Designing a nanobody against a Spirochaetota thioredoxin

The target is a thioredoxin from Spirochaetota: MIQKLNAEQCGQAMKDGEFDAAIRNAAARVAIILTQSWCPQWPMMRSWLEKGAQEAGAEVFFVEYDREAFFEPFMAFKEDTLGNRNVPYVRYYRDGSLVAQSNYLAKDGFVKNFSR

The starting nanobody, numbered sequentially rather than by an antibody scheme, is: QVQLVESGGGLVQAGGSLRLSCAASGRTSRLYAMGWFRQAQGKEREFVATIILDDGSTYYTNSVKGRFTISRDDATNTVYLQMNSLKPEDTAIYYCAASREYFGDYPYLPGPYAYWGQGTQVTVSS

Predicted starting complex, target first:
Amino acid sequence: MIQKLNAEQCGQAMKDGEFDAAIRNAAARVAIILTQSWCPQWPMMRSWLEKGAQEAGAEVFFVEYDREAFFEPFMAFKEDTLGNRNVPYVRYYRDGSLVAQSNYLAKDGFVKNFSR
Amino acid sequence: QVQLVESGGGLVQAGGSLRLSCAASGRTSRLYAMGWFRQAQGKEREFVATIILDDGSTYYTNSVKGRFTISRDDATNTVYLQMNSLKPEDTAIYYCAASREYFGDYPYLPGPYAYWGQGTQVTVSS
């Protein structure tokens, strides 16, 4: 399943420096995708994302943060706190723990990152 | 929070030159690139040129190559657009823009540029 992060979830992440445990533990494997609407790689990723999530047995959350009222502070959080200045940016969690990070990957690379 | 202030616009005869400046202030240490877009009356905003602040790499739209040069002054967080051999079709409002996000192969898209100036008018008379 692919779900959009809401403002409260993004606000909590900015305040605490990490996404809440309820999100990170929504399943045994969770991906969180931080992206912007202008990025051509995001639609490419979107075209296979549902199938990739099924193959990985993962829940997927995303935000197009450039379309949100919290755009600038969330961008700063992503770049300064989470340490990634590219889009799309994917965080991979297993049992609530971050096990990998990436930018754009094809479906097989996405699935493989949960096994790190 | 970055503020961009353009200067150097004005009226010039065709074939003439102008130099635009864009001064960045605020939290400038995180900027990745600074560049210029322009918008002629009745048209969409279009990419002109950009420079990557770390390595000095430059990108230009085809219609300005060989006539316009983008450069930077690292000491003052200022970017310049030297516009030579100006033509009436260069008439537009010129906007300075800056990005924190890397734009990959897409320097010409406005989306990566989170910060924009107010614009400065350039008018090239025939």

All structures and binding outcomes here are computed predictions, and none has been measured.

The first mutant, A114K in the binder's CDR3, probably makes no difference to predicted binding. A114 rests against the target's F71, and lysine keeps that contact while adding a hydrogen bond to the target's Q36. Elsewhere, the binder's R100 loses its contact with target A76 and its salt bridge to target D80, and the binder's E101 stops packing against target E79. The gains and losses may simply cancel. The starting design remains the incumbent, the best design so far and the parent of the next mutant.

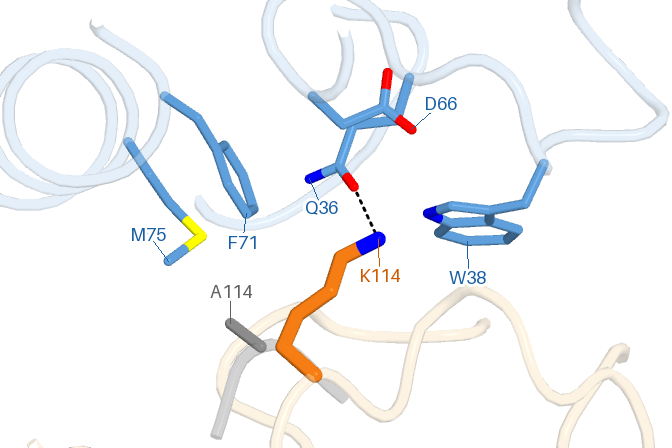
A114K, with the old side chain in gray, the new one in orange, and target residues including Q36, F71 and M75 in blue. These views use one predicted model apiece and draw its polar contacts as dashes; a bond that most other predictions lack is treated as absent in the text.

The binder with Y102F/Y115V is expected to bind the target less avidly than the incumbent. Both tyrosines belong to CDR3. Y102 forms a backbone-to-backbone hydrogen bond with the target's R85 and lies against both R85 and N86, while Y115 touches and hydrogen-bonds to the target's E72. The mutant cannot be placed reliably on the target, so its contacts are unknown. A valine side chain cannot donate a hydrogen bond to E72, which is a plausible cost, but the loss of the hydroxyl at 102 could also contribute.

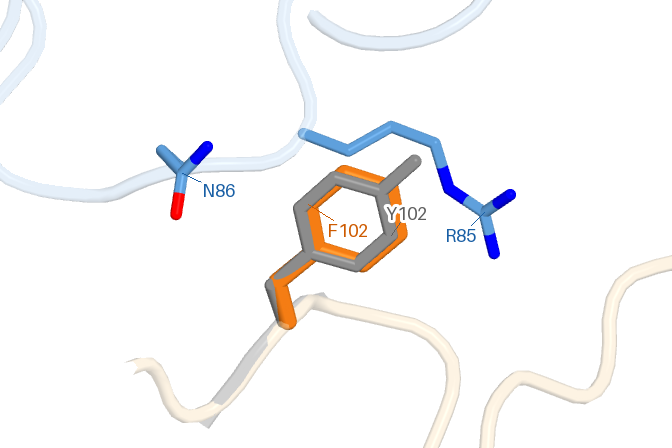
Y102F beside the target's R85 and N86.

The R100M variant's modelled binding underperforms the incumbent's. In CDR3, R100 leans on the target's A76 and forms salt bridges with E79 and D80 on the same helix. Methionine retains only the backbone hydrogen bond to the target's R85. Because this is a single mutation to another long, flexible side chain, it suggests that the positive charge matters beside this acidic stretch.

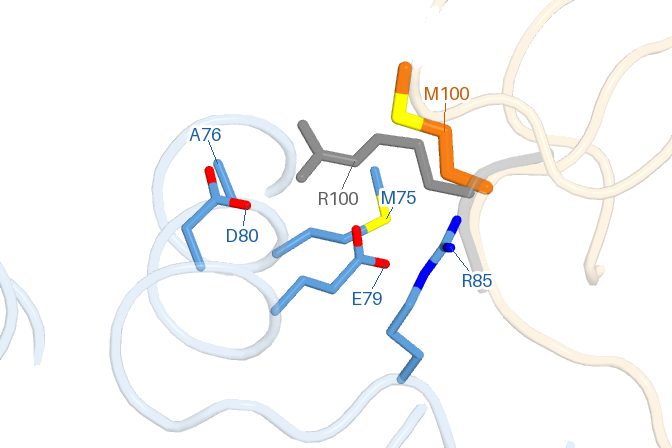
R100M with the target's A76, E79, D80 and R85.

Predicted binding strength for the Y102Q/Y115R variant seems far lower than for the incumbent. The mutations remove the rings that lie against the target's R85 and N86 and against its E72. In principle, glutamine could hydrogen-bond to N86 and arginine could pair with E72, but no dependable complex emerges to show either. Complementary chemistry helps only if the groups can meet in a suitable geometry.

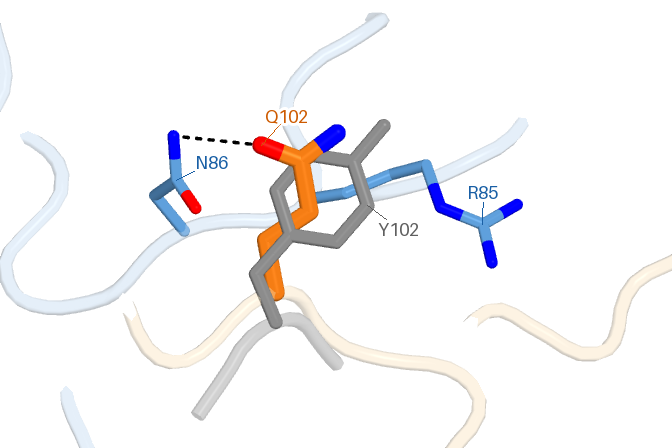
Y102Q next to the target's R85 and N86.

With E101I/Y102G in place, computed binding falls. E101 is a polar hub in CDR3: it hydrogen-bonds to the target's Q36 and Y65, forms a salt bridge with K78 and touches M75 and E79, although it shares E79's negative charge. Isoleucine cannot supply those polar side-chain bonds, and glycine at 102 removes the ring lying along the target's R85 and N86. The mutant's placement is uncertain, and either change could be responsible.

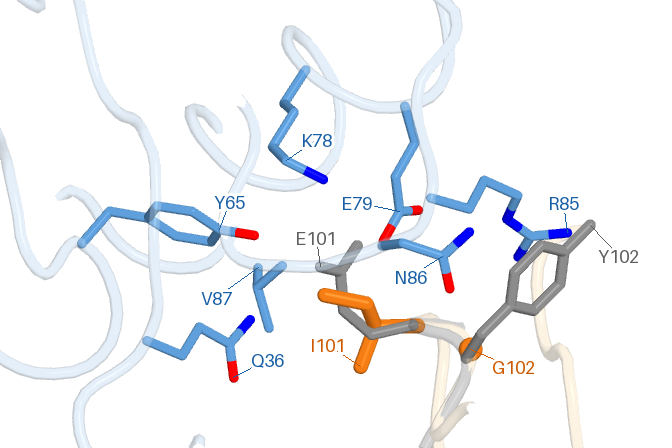
E101I/Y102G among the target's Q36, Y65, K78, R85 and N86.

The predicted binding outcome for P112A/A114P, compared with the incumbent, is a gain. In effect, a proline moves two places along CDR3. Position 112 still touches the target's W38, and position 114 still touches its F71. The new feature is a hydrogen bond from the backbone of the binder's G111 to W38. Since proline restricts the backbone, moving it may let the loop settle into a better shape, though neither mutation can be credited alone.

Meanwhile, the binder's R100 gives up its contacts with target A76 and D80 but keeps its salt bridge to E79, hinting that this bridge is the more important loss in R100M. P112A/A114P becomes the incumbent, and both mutations are carried forward.

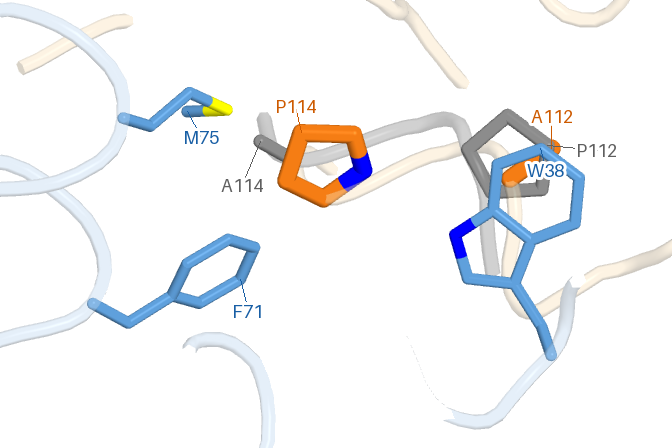
P112A/A114P with the target's W38, F71 and M75.

G111W/A112E probably impairs binding, and the predicted loss is large. In the incumbent, both of these small residues meet the target's W38, G111 through its backbone and A112 through packing. Tryptophan adds bulk and removes glycine's backbone freedom, while glutamate brings a charge to a nonpolar contact. Crowding is a reasonable guess, but there is no trustworthy bound structure to confirm it.

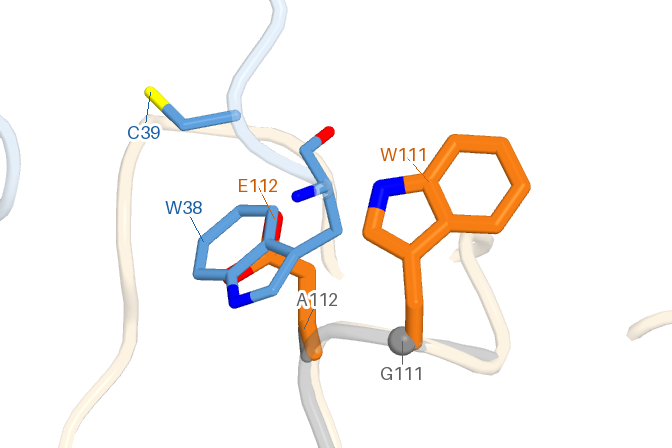
G111W/A112E, laid onto the earlier design's pose, near the target's W38 and C39.

The binder with E101I/A112P should, by prediction, bind less avidly than the incumbent. Isoleucine at 101 gives up the hydrogen bonds to the target's Q36 and Y65 and the salt bridge to K78, and lies instead against the target's R85, N86 and V87. The restored proline at 112 still touches target W38, but the binder's G111 loses its hydrogen bond to that residue. Both mutants containing E101I fare worse, consistent with nonpolar packing being a poor replacement for the polar network, although neither tests it alone.

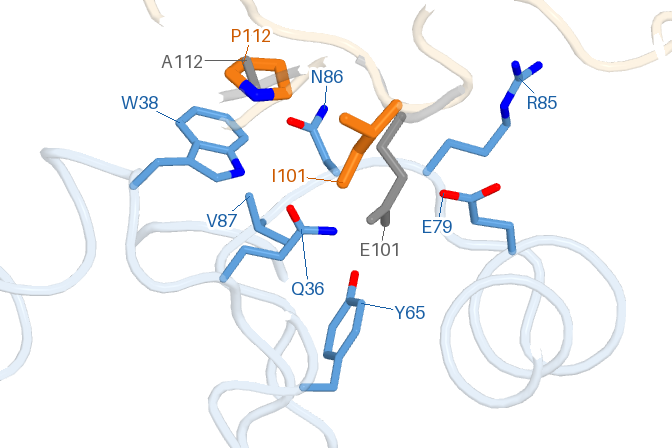
E101I/A112P with target residues including Q36, W38, Y65, R85, N86 and V87.

The R100T/Y106M variant's computed binding underperforms the incumbent's by a wide margin. Threonine cannot reproduce R100's salt bridge to the target's E79. Further along CDR3, methionine replaces the ring that Y106 sets against the target's P40, a favorable kind of contact between an aromatic face and a proline. The mutant has no reliable pose. Its result agrees with that of R100M, but the share due to each mutation is unknown.

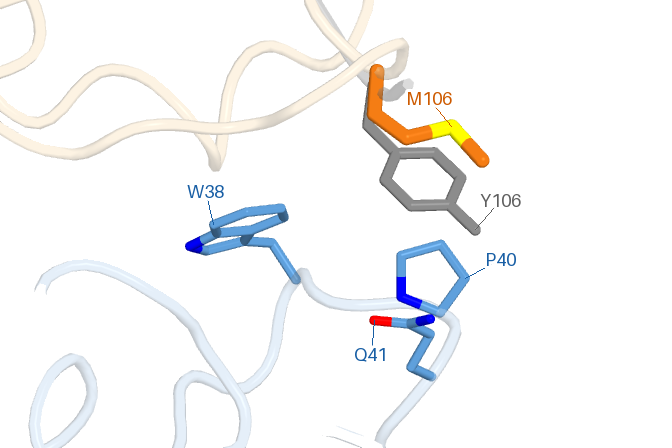
Y106M, superimposed on the earlier design's pose, with the target's W38, P40 and Q41.

Modelled binding strength for the E101F/G111I variant seems much lower than for the incumbent. Phenylalanine has no polar group to offer the target's Q36, Y65 or K78, and isoleucine puts a branched side chain where the binder's backbone approaches target W38. With the complex poorly defined, lost polar bonds and a distorted loop are both possible explanations.

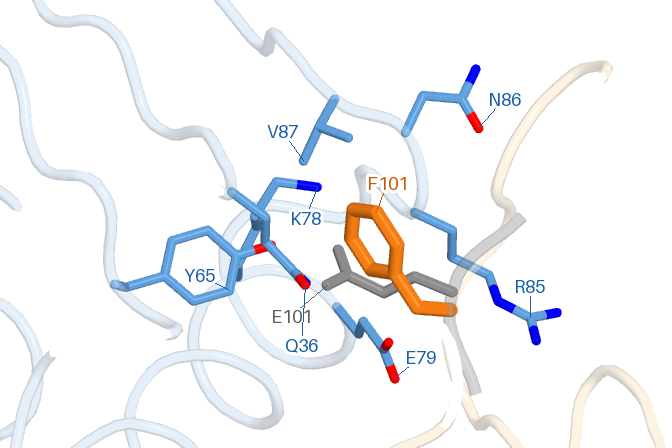
E101F surrounded by the target's Q36, Y65, K78, E79 and R85.

With Y102Q/A112L in place, predicted binding falls sharply. Glutamine again replaces the ring beside the target's R85 and N86, and leucine enlarges the small residue touching its W38. A bigger hydrophobic side chain helps only where there is room, and there may be little at 112. However, no convincing bound arrangement is found, and Y102Q also appears in an earlier large loss, so leucine cannot be singled out.

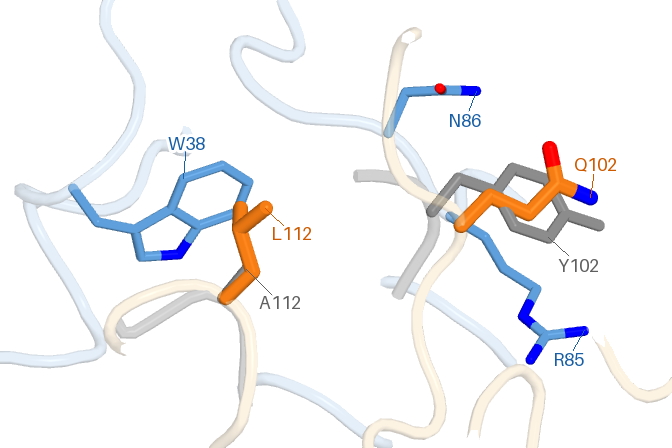
Y102Q/A112L, overlaid on the earlier design's pose, with the target's W38, R85 and N86.

The computed binding outcome for Y102R, with the incumbent as the point of comparison, is a gain. Arginine preserves the backbone pairing with the target's R85 and the contact with N86, and adds a hydrogen bond to N86. In CDR1, the binder's R27 also gains a salt bridge to target D80. These additions apparently outweigh both the lost packing against R85 and the placement of a positive charge near it. The earlier losses involving position 102 all include a second mutation, and this single change shows that the tyrosine is replaceable. Y102R joins P112A/A114P in the new incumbent.

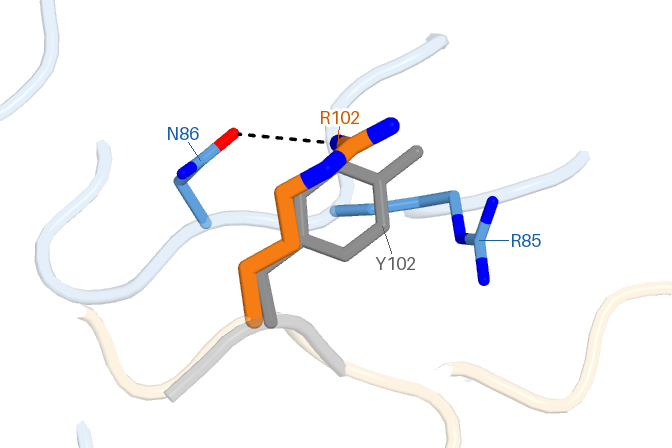
Y102R alongside the target's R85 and N86.

L31P/Y115K is predicted to impair binding severely. In CDR1, L31 only grazes the target's R85, and proline there makes no consistent contact. Lysine at 115 exchanges tyrosine's hydrogen bond and packing with target E72 for a salt bridge. Other changes appear around position 31: the binder's R27 loses its bridge to target D80, and its R30 loses both a bridge to target E79 and a backbone hydrogen bond to target R85. The binder's E101 also comes up against the like-charged E79. Proline may be reshaping CDR1 and displacing its arginines, though the loss of the ring at 115 could matter too.

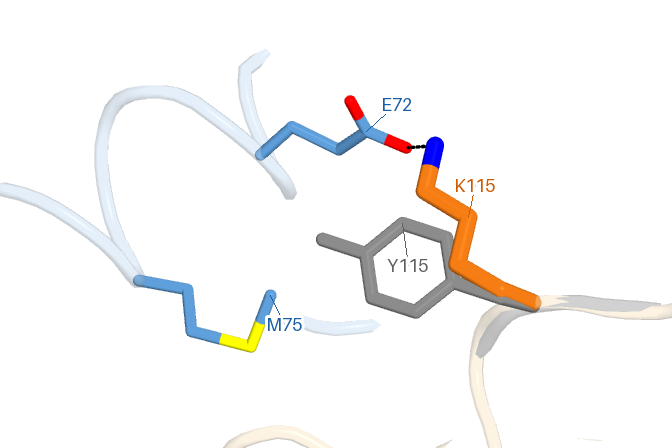
Y115K with the target's E72 and M75.

The binder with Y106G is expected to bind far less avidly than the incumbent. Glycine removes the whole side chain that covers the target's P40, and the mutant no longer settles into a well-defined complex. As a lone mutation, it shows that position 106 matters more than its modest contact would suggest. The cause could be lost packing, a more flexible CDR3, or both.

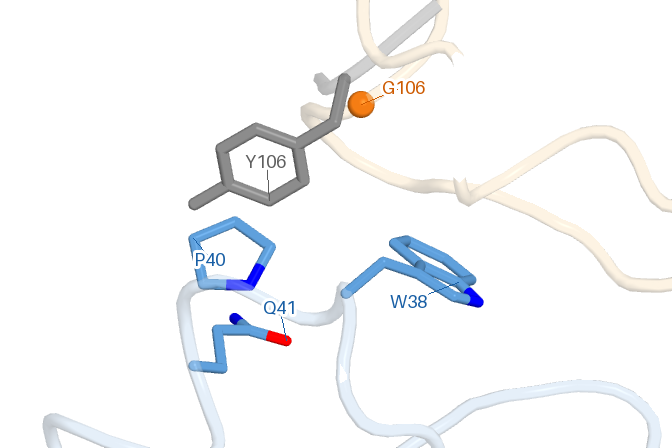
Y106G near the target's W38, P40 and Q41.

The R30I/P114N variant's predicted binding greatly underperforms the incumbent's. R30 in CDR1 pairs with the target's E79 and, despite their shared charge, lies against its R85, with which it also makes a backbone hydrogen bond. P114 nestles against the target's F71 and M75. Isoleucine cannot form the salt bridge, and asparagine brings a polar, less constrained residue to a hydrophobic patch. Either could be costly, but the mutant's position is too uncertain to say.

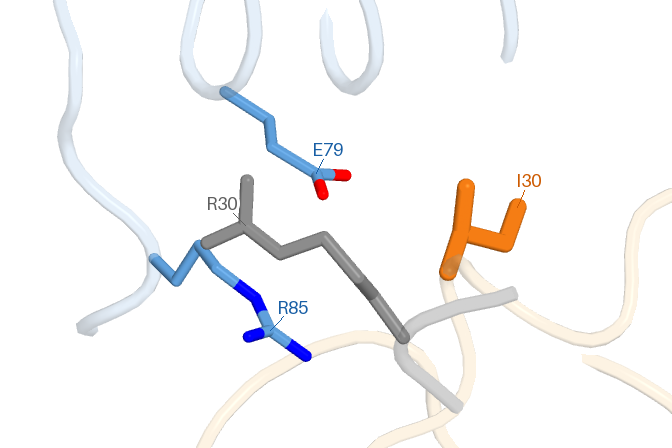
R30I, placed onto the earlier design's pose, beside the target's E79 and R85.

Computed binding strength for the R102K/P114L variant seems far lower than for the incumbent. Lysine keeps the positive charge and the backbone pairing with the target's R85, and touches R85 and N86, but lacks the hydrogen bond to N86. Leucine keeps contact with the target's F71 and trades M75 for E72, while the binder's Y115 loses its hold on E72 entirely. The bridge from binder R27 to target D80 also disappears, and binder E101 moves near the negative charge of target E79. New packing of binder R100 against target M75 and binder Y106 against target Q41 evidently does not compensate. Leucine may disturb its neighbor Y115, and lysine may be a poor substitute for arginine's broad hydrogen-bonding tip, but the effects cannot be separated.

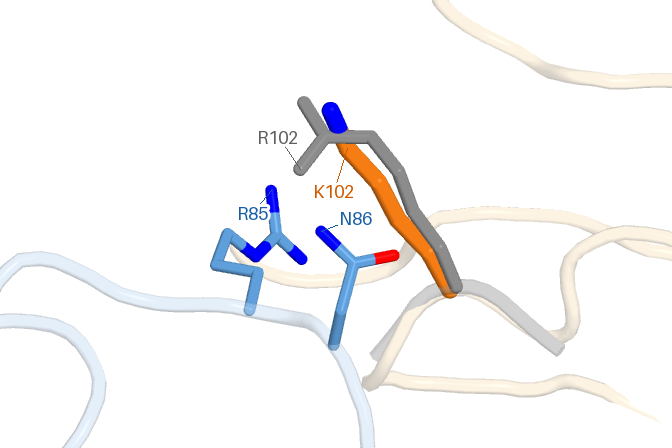
R102K with the target's R85 and N86.

The best design overall carries Y102R/P112A/A114P. It has a confidently modelled interface and is predicted to bind far better than the starting nanobody.

Its sequence is: QVQLVESGGGLVQAGGSLRLSCAASGRTSRLYAMGWFRQAQGKEREFVATIILDDGSTYYTNSVKGRFTISRDDATNTVYLQMNSLKPEDTAIYYCAASRERFGDYPYLPGAYPYWGQGTQVTVSS

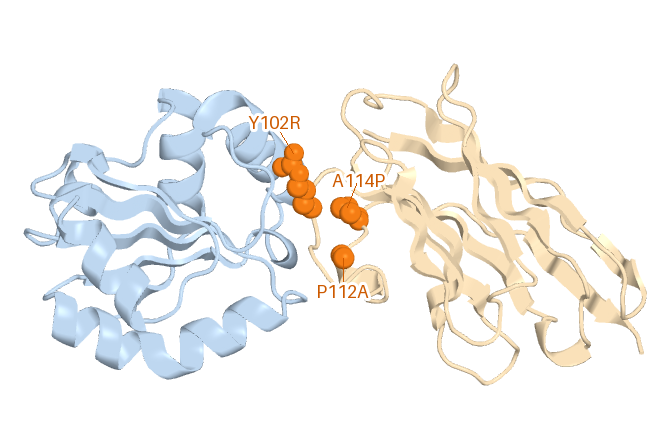
The whole final complex, with the target in pale blue, the binder in pale orange, and the side chains of Y102R/P112A/A114P as orange spheres.

Against this target, the predictions favor a binder that meets the acidic E79 and D80 with positive charge, supplied here by R27, R30 and R100. They favor glutamate at binder position 101 for the target's Q36, Y65 and K78, and arginine at 102 to pair with the backbone of target R85 and hydrogen-bond to N86. The binder's Y115, together with Q1, engages the target's E72.

On the nonpolar surfaces, the favored design sets the aromatic Y106, along with L109, against the target's P40. It approaches target W38 with F103 and the small G111 and A112, and places a proline at 114 against target F71 and M75. The predictions argue most directly against removing the charge at 100 or the side chain at 106. Less certainly, because the evidence comes from paired mutations, they disfavor hydrophobic residues at 101, bulk at 111 and 112, proline at 31, and replacement of R30, P114 or Y115.